The surface this nanobody covers is a patch of helices and adjoining loops, where tyrosine, leucine and methionine side chains lie among charged ones. It belongs to a VapC family toxin from a type II toxin-antitoxin system of Methanobrevibacter.

Target sequence: MIFLDSTYLIGLMIDNDDYHEQAHQLRPIIDKERKLINNTVLVEVLNSLKKNNHKIGLDEIVDTLLNLDKVVFLTSEDYNESLKLFKYYNLSVNYSDCTIVKTMMDNNVSVVVSFDSDFDKIKGIRRIYL

Starting nanobody, the initial lead: EVQLVESGGGLVQPGGSLRLSCAASGFTFSDYAMSWVRQAPGKGLEWIGVILSDGLTFYNPSLKSLVTISRDNSKNTLYLQMNSLRAEDTATYYCARPPEGGIGFNNFGFLIWGQGTTVTVSS

Structure prediction before any mutation:
């Protein structure tokens, strides 16, 4: 199972995104894997639709995301533990990325599909980006 | 060089408790996060949890109620306390050191491993 970061999903869905071609090159490989996201990714993907004035059916996008192999909705305890990670890395990793790492830890997932190099600051996580 | 030696394994009855130890040498123990990982017979590796250099702990959610990780930096020793043991907790238990700045929850190629200690839960 692999974690899908919002940068990958946005790259797939937004035609003029900087990572559009890279995301589509990865898709045949990633489609073969079981896929994990959390509500941090869901929020970031949906916000990108507003920012880019995206007109594709919102219901279809939400349905696609919620039907991934696993979708984790973070609890208050998860946010508190993510804040501890944020402090431990001396604020060098975005808090949103700390919530992603927390979800990965809880699900024993060490591979993230992301175009965000900040994940490289966390040793033991493998980032797939091409 | 770097050595990790687990101890405290053995036979325990269901519902019992056991404390595993990991003696560390050859590096500055207090600078590193330390992990526990287990492997049940015929199964893959399962991450138990990690204790960071500052004492902060993270656990596999499926095991969180059963285990407590602690460290004594003055003795270069990592501990795993296990309670309410079940037959499915029968496994070889490993301590592991992630790279400096790592958290070591599932990247087995980057961990330095101990030899393991076997826990058998049987009536």
């Amino acid at each position: 199972m692999i974690f899908l970061d919002s940068t990958y999903l946005i790259g797939l869905m937004i035609d003029n995104d900087d990572y559009h071609e890279q995301a589509h090159q990865l898709r045949p490989i990633i489609d073969k894997e079981r896929k994990l996201i959390n509500n941090t990714v869901l929020v970031e993907v949906l916000n990108s639709l507003k920012k880019n004035n995206h007109k594709i059916g919102l219901d279809e996008i939400v349905d696609t995301l919620l039907n991934l192999d696993k979708v984790v909705f973070l609890t208050s305890e998860d946010y508190n533990e993510s804040l501890k990670l944020f402090k431990y890395y001396n604020l060098s990793v975005n808090y949103s990325d700390c919530t992603i790492v927390k979800t990965m830890m809880d699900n024993n997932v060490s591979v993230v599909v992301s175009f965000d190099s900040d994940f490289d600051k966390i040793k033991g996580i493998r980032r797939i980006y091409l | 060089e770097v050595q990790l030696v687990e101890s405290g394994g053995g036979l325990v009855q269901p519902g019992g408790s056991l404390r595993l130890s990991c003696a560390a040498s050859g590096f500055t123990f207090s600078d590193y996060a330390m992990s526990w990982v287990r492997q049940a017979p015929g199964k893959g590796l399962e991450w138990i949890g990690v204790i960071l250099s500052d004492g902060l702990t993270f656990y596999n959610p499926s095991l969180k109620s059963l285990v407590t990780i602690s460290r004594d930096n003055s003795k270069n020793t990592l501990y795993l306390q296990m309670n309410s043991l079940r037959a499915e907790d029968t496994a070889t238990y490993y301590c592991a050191r992630p790279p400096e700045g790592g958290i070591g929850f599932n990247n087995f190629g980057f961990l330095i491993w101990g030899q393991g200690t076997t826990v058998t839960v049987s009536s």

Numbering runs sequentially along each chain, not by an antibody scheme, and residues are the binder's unless marked as the target's. All structures and binding effects here are computed, not measured.

Does leucine in place of Pro99, a CDR3 residue resting against target Lys123, make the binder stick better?

Prediction: No, it makes binding worse. The variant has no reliable pose, so contacts cannot explain why.

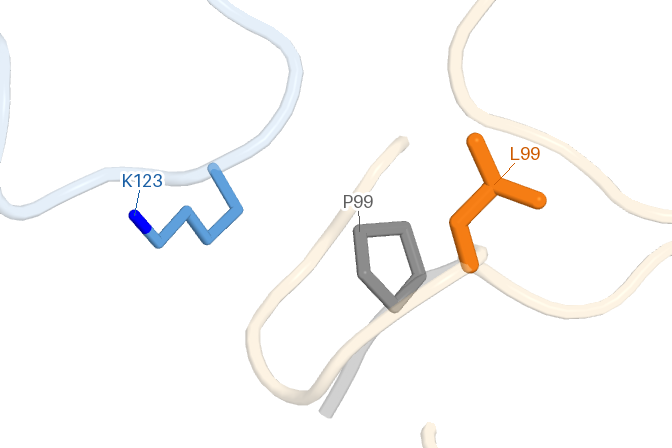
Leucine (orange) in place of Pro99 (gray), overlaid on the earlier pose beside target Lys123 (blue). Throughout, dashed lines are the polar contacts of just the one model drawn; a bond that most other predictions lack is treated as absent in the text.

What follows for engagement from isoleucine in place of Phe105 and tyrosine in place of Asn106? In CDR3, Phe105 nestles among target Met104, Met105, Val109, Ser110 and Ile125, while Asn106 hydrogen-bonds to target Asn108 and touches target Ser110.

Prediction: Probably weaker engagement. No dependable pose emerges, and either lost aromatic packing or lost hydrogen bonds could be responsible.

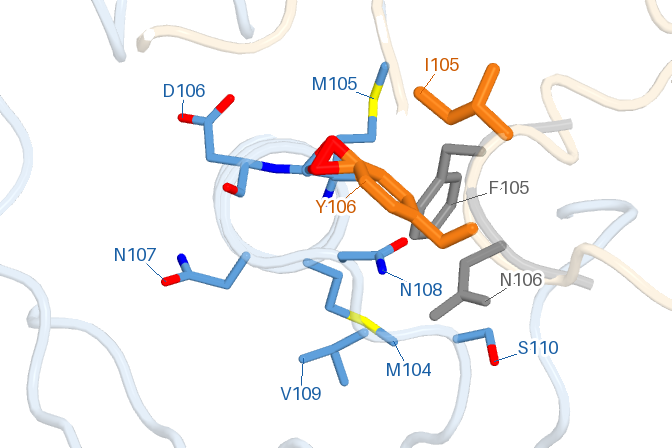
Isoleucine and tyrosine in place of Phe105 and Asn106, near target Met104, Met105 and Asn108.

What is the outcome of glutamine alone in place of Phe105, in that same largely hydrophobic site?

Prediction: A reduction in binding. The pose is uncertain, but a polar amide is probably a poor substitute for a ring against methionines.

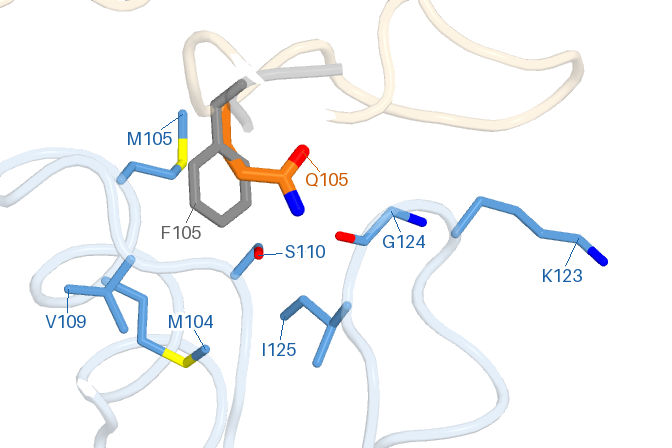
Glutamine in place of Phe105, near target Met104, Met105 and Ile125.

How would binding shift with methionine in place of Phe105 at that site, plus tyrosine in place of Asn106, the partner of target Asn108?

Prediction: It would likely weaken. No convincing pose forms. A flexible hydrophobic chain may not match a flat ring, though the tyrosine could also be responsible.

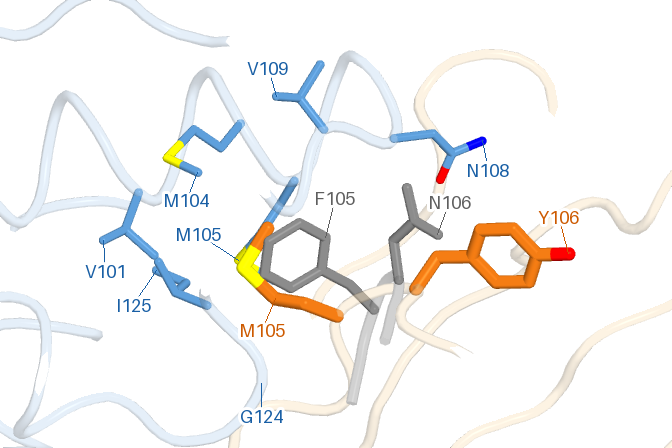
Methionine and tyrosine in place of Phe105 and Asn106, near target Met104, Met105 and Asn108.

Will the variant with isoleucine in place of Phe58 and tryptophan in place of Gly101 bind worse? Phe58 in CDR2 lies across target Glu81, Leu85, Lys102 and Met105, and the backbone of Gly101 in CDR3 hydrogen-bonds to target Tyr89.

Prediction: Yes, worse. The pose is unresolved; isoleucine may cover too little surface, or tryptophan may crowd the loop.

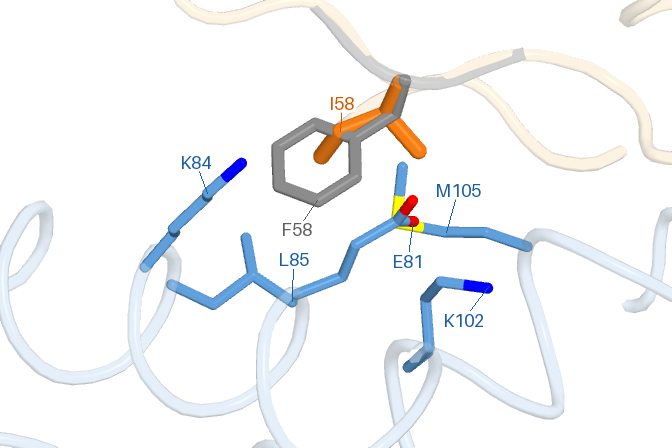
Isoleucine in place of Phe58, overlaid on the earlier pose near target Glu81, Leu85 and Met105.

Does the binder hold better with valine in place of Phe105 and glutamine in place of Asn107? The ring sits against the target's methionines, and Asn107 hydrogen-bonds to the backbone of target Gly124.

Prediction: No, binding gets worse. No trustworthy pose results. Valine may underfill the site, and the longer glutamine may misplace its amide.

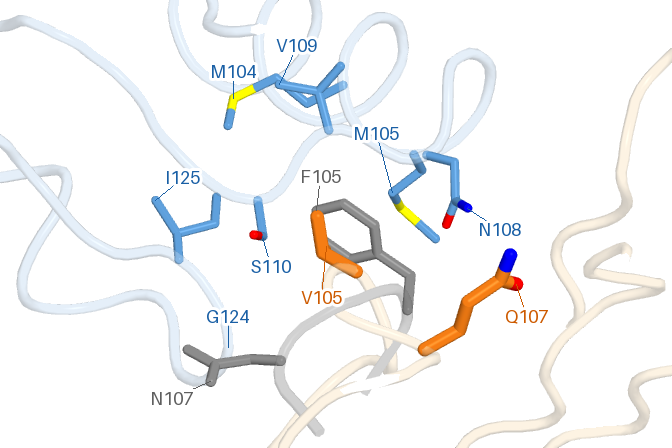
Valine and glutamine in place of Phe105 and Asn107, near target Met105, Gly124 and Ile125.

What is the consequence of phenylalanine in place of Ser53, a CDR2 residue hydrogen-bonded to target Tyr88?

Prediction: Probably weaker engagement. The variant cannot be placed reliably, but trading a small hydroxyl for a bulky ring plausibly costs the bond and causes crowding.

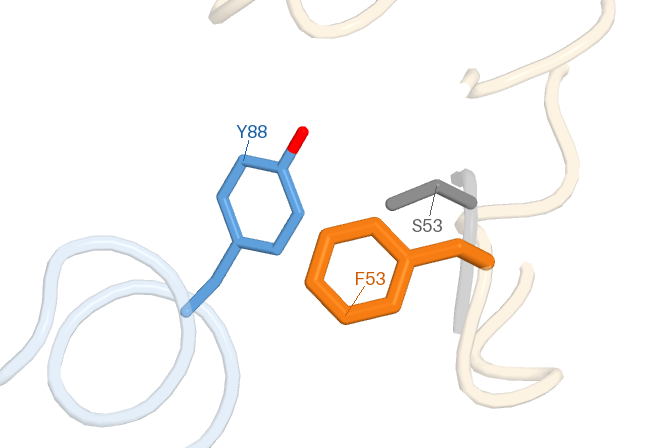
Phenylalanine in place of Ser53, beside target Tyr88.

What comes of valine in place of Gly102, which only grazes target Lys123 from CDR3?

Prediction: A reduction in binding, so the starting design remains the current lead. There is no firm pose to read, though the loop may need glycine's backbone freedom.

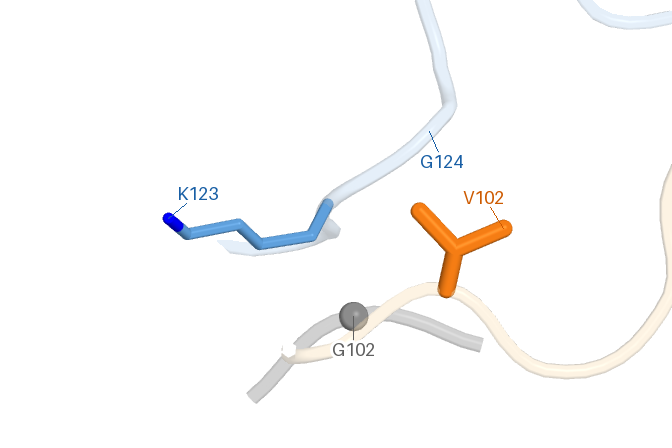
Valine in place of Gly102, near target Lys123 and Gly124.

How would binding shift with glutamate in place of Phe108, a CDR3 residue without a lasting target contact?

Prediction: It would probably strengthen, and this becomes the current lead. Glu108 makes no lasting contact either. Pro99 leaves target Lys123, and the hydrogen bonds from Gly101 to target Tyr89 and from Asn106 to the backbone of target Asn108 disappear. The contacts do not explain the gain, though a negative charge may suit the target's lysine-bearing loop.

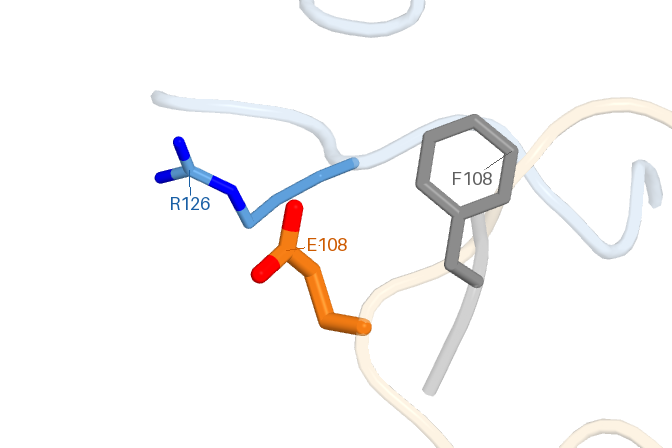
Glutamate in place of Phe108, with the old binder overlaid on the new pose, near target Arg126.

Will methionine in place of both Leu56 and Asn106 make binding worse? Leu56 in CDR2 leans on target Lys84, while Asn106 now only brushes target Ser110.

Prediction: No, better, and both replacements carry forward. Met56 stays against target Lys84, and Met106 settles against target Asn108. Long, flexible side chains may fit these surfaces more closely, but this step cannot divide the credit.

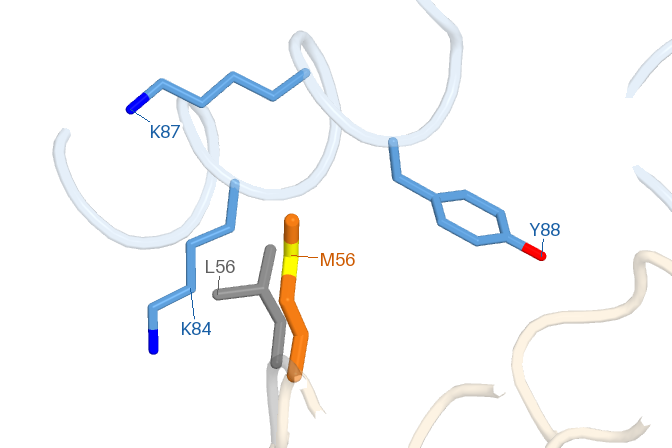
Methionine in place of Leu56, near target Lys84, Lys87 and Tyr88.

Does the binder stick better with threonine in place of Ser53 and phenylalanine in place of Met56? Ser53 now just skims target Tyr88, and Met56 rests on target Lys84.

Prediction: No, binding worsens, and the current lead stands. Thr53 has no persistent contact, while Phe56 reaches target Glu81 and Lys84. Contacts with target Tyr88 and Lys123 appear elsewhere, but framework Lys64 loses its salt bridge to target Glu77, and Phe105 leaves target Met104 and Gly124. The binder may be shifting unfavorably.

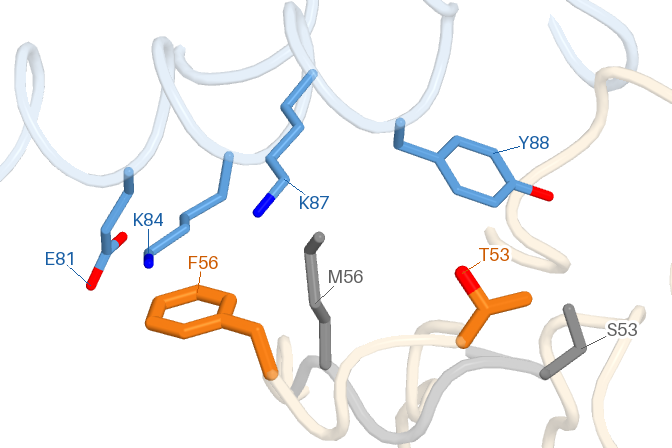
Threonine and phenylalanine in place of Ser53 and Met56, near target Glu81, Lys84 and Tyr88.

What happens to engagement with phenylalanine in place of Met56, asparagine in place of Met106 and aspartate in place of Leu111? The methionines touch target Lys84 and Asn108 respectively; Leu111 in CDR3 has no regular partner on the target.

Prediction: Probably stronger engagement, and all three enter the current lead. Phe56 lies on target Lys84, Asn106 makes only glancing contacts, and Asp111 makes none that last. Gly101 regains its bond to target Tyr89 and Ile103 meets target Tyr89 and Ile122, although Phe105 leaves target Met104 and Gly124. CDR3 may be better seated, but no single replacement can be credited.

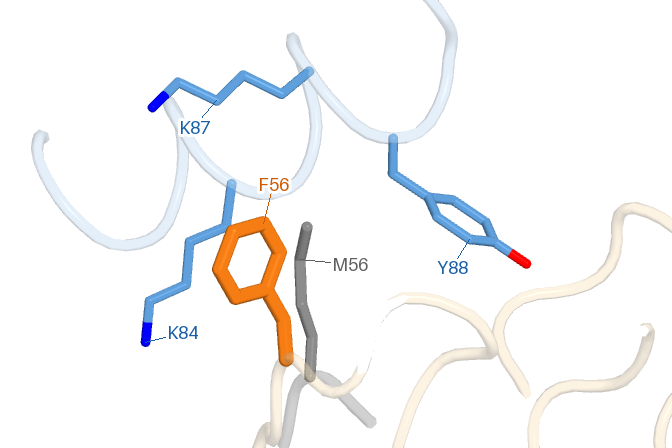
Phenylalanine in place of Met56, near target Lys84, Lys87 and Tyr88.

What is the outcome of leucine in place of Pro99 in the current lead, where the proline has no stable target contact?

Prediction: An improvement in binding, and it is kept. Leu99 lies against target Lys123, whose backbone now hydrogen-bonds to that of Gly101. Phe56 gains target Glu81 and Ile103 gains target Leu85, while Asp54 loses target Tyr88 and Phe58 loses target Lys84. This same replacement fares worse in the first step, so the intervening changes probably let the loop accommodate it.

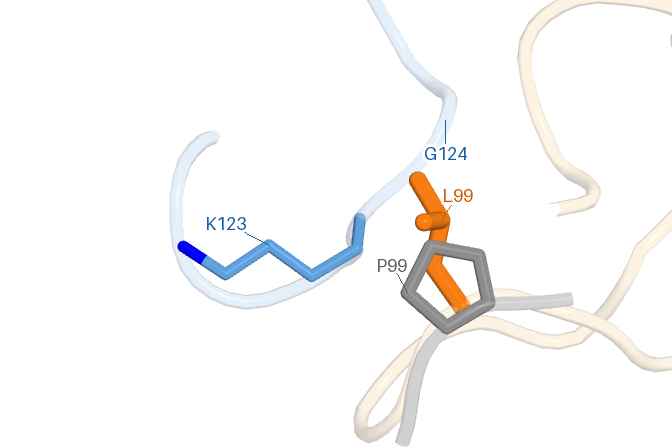
Leucine in place of Pro99, near target Lys123 and Gly124.

How would binding shift with alanine in place of Pro98 and leucine in place of Phe110, two CDR3 residues without consistent target contacts?

Prediction: It would probably strengthen, and both are retained. Neither new residue holds the target, but Asp54 returns to target Tyr88 and Phe105 to target Met104. The effect is presumably indirect, through the loop's shape.

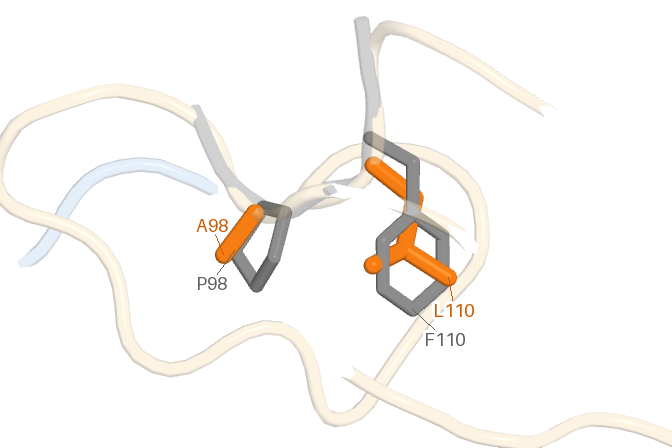
Alanine and leucine in place of Pro98 and Phe110, with no target residue close enough to draw.

Will aspartate in place of Tyr59 and proline in place of Asn106 make binding worse? Tyr59 in CDR2 grazes target Asp106, while the binder's Asn106 touches target Ser110 and hydrogen-bonds to the backbone of target Gly124.

Prediction: Yes, worse, so neither is kept. Asp59 has no lasting contact, and Pro106 touches target Ser110 and Gly124 without the hydrogen bond. That loss, or repulsion between Asp59 and target Asp106, may be the cause.

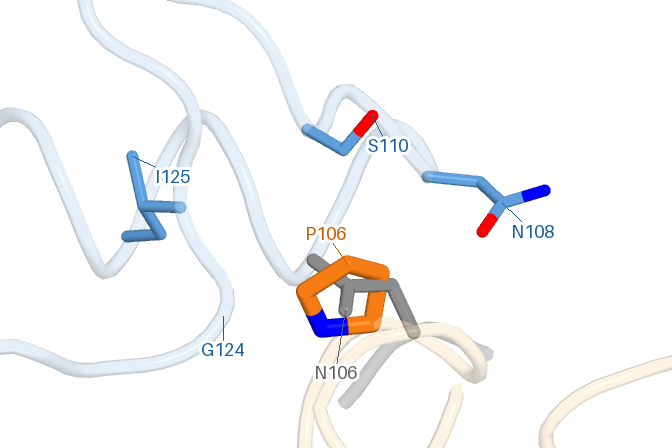
Proline in place of Asn106, near target Asn108, Ser110 and Gly124.

Does binding improve with methionine in place of Asp54 and threonine in place of Gly101? Asp54 in CDR2 rests on target Tyr88, and the Gly101 backbone bonds to target Tyr89 and the backbone of target Lys123.

Prediction: No, it gets worse, and the current lead stands. Met54 keeps target Tyr88 and Thr101 keeps target Tyr89, but the bond to target Lys123 gives way to one with the backbone of target Lys121. Gly102 gains a bond to target Tyr88, while Lys64, Ile103 and Phe105 lose target Glu81, Leu85 and Met104 respectively. Threonine may displace the loop, though its effect is not isolated.

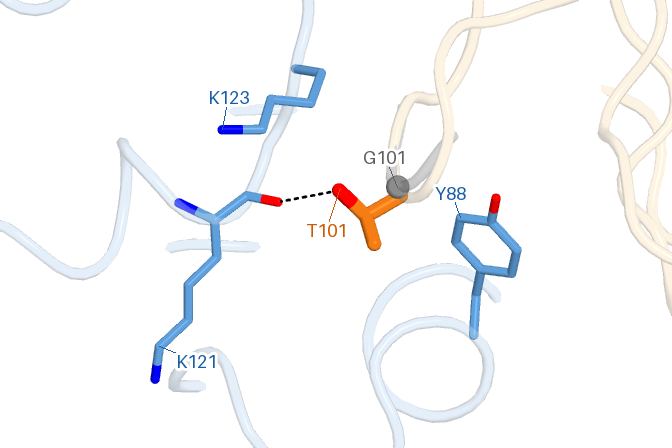
Threonine in place of Gly101, near target Tyr88, Lys121 and Lys123.

The best design overall carries Phe56, Ala98, Leu99, Glu108, Leu110 and Asp111. It has a confidently modelled interface and is predicted to bind far better than the start.

Its sequence: EVQLVESGGGLVQPGGSLRLSCAASGFTFSDYAMSWVRQAPGKGLEWIGVILSDGFTFYNPSLKSLVTISRDNSKNTLYLQMNSLRAEDTATYYCARALEGGIGFNNEGLDIWGQGTTVTVSS

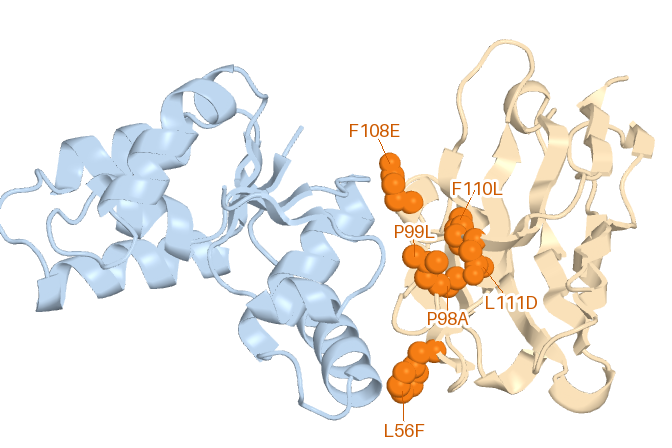
The final complex, with the target pale blue, the binder pale orange and the changed side chains as orange spheres.

What does this target want from a binder?

The predictions favor hydrophobic cover around target Met105, supplied by Trp47, Phe58, Ile103 and Phe105. Every variant lacking the ring at 105 fares worse, although only glutamine is tried alone. Around this core, they favor Phe56 against target Lys84 and Lys87, Leu52 and Asp54 against target Tyr88, and a salt bridge from Lys64 to target Glu81.

In CDR3 they favor glycines at 101 and 102, a hydrogen-bonding asparagine at 106 (though methionine also appears in an improved design), and glutamate at 108 despite its lack of direct contact. Leucine at 99, against target Lys123, helps only after other changes. The predictions argue against bulk at 53, branching at 102 and a polar side chain at 105, and, less certainly because the replacements come in pairs, against shrinking Phe58 or enlarging Gly101.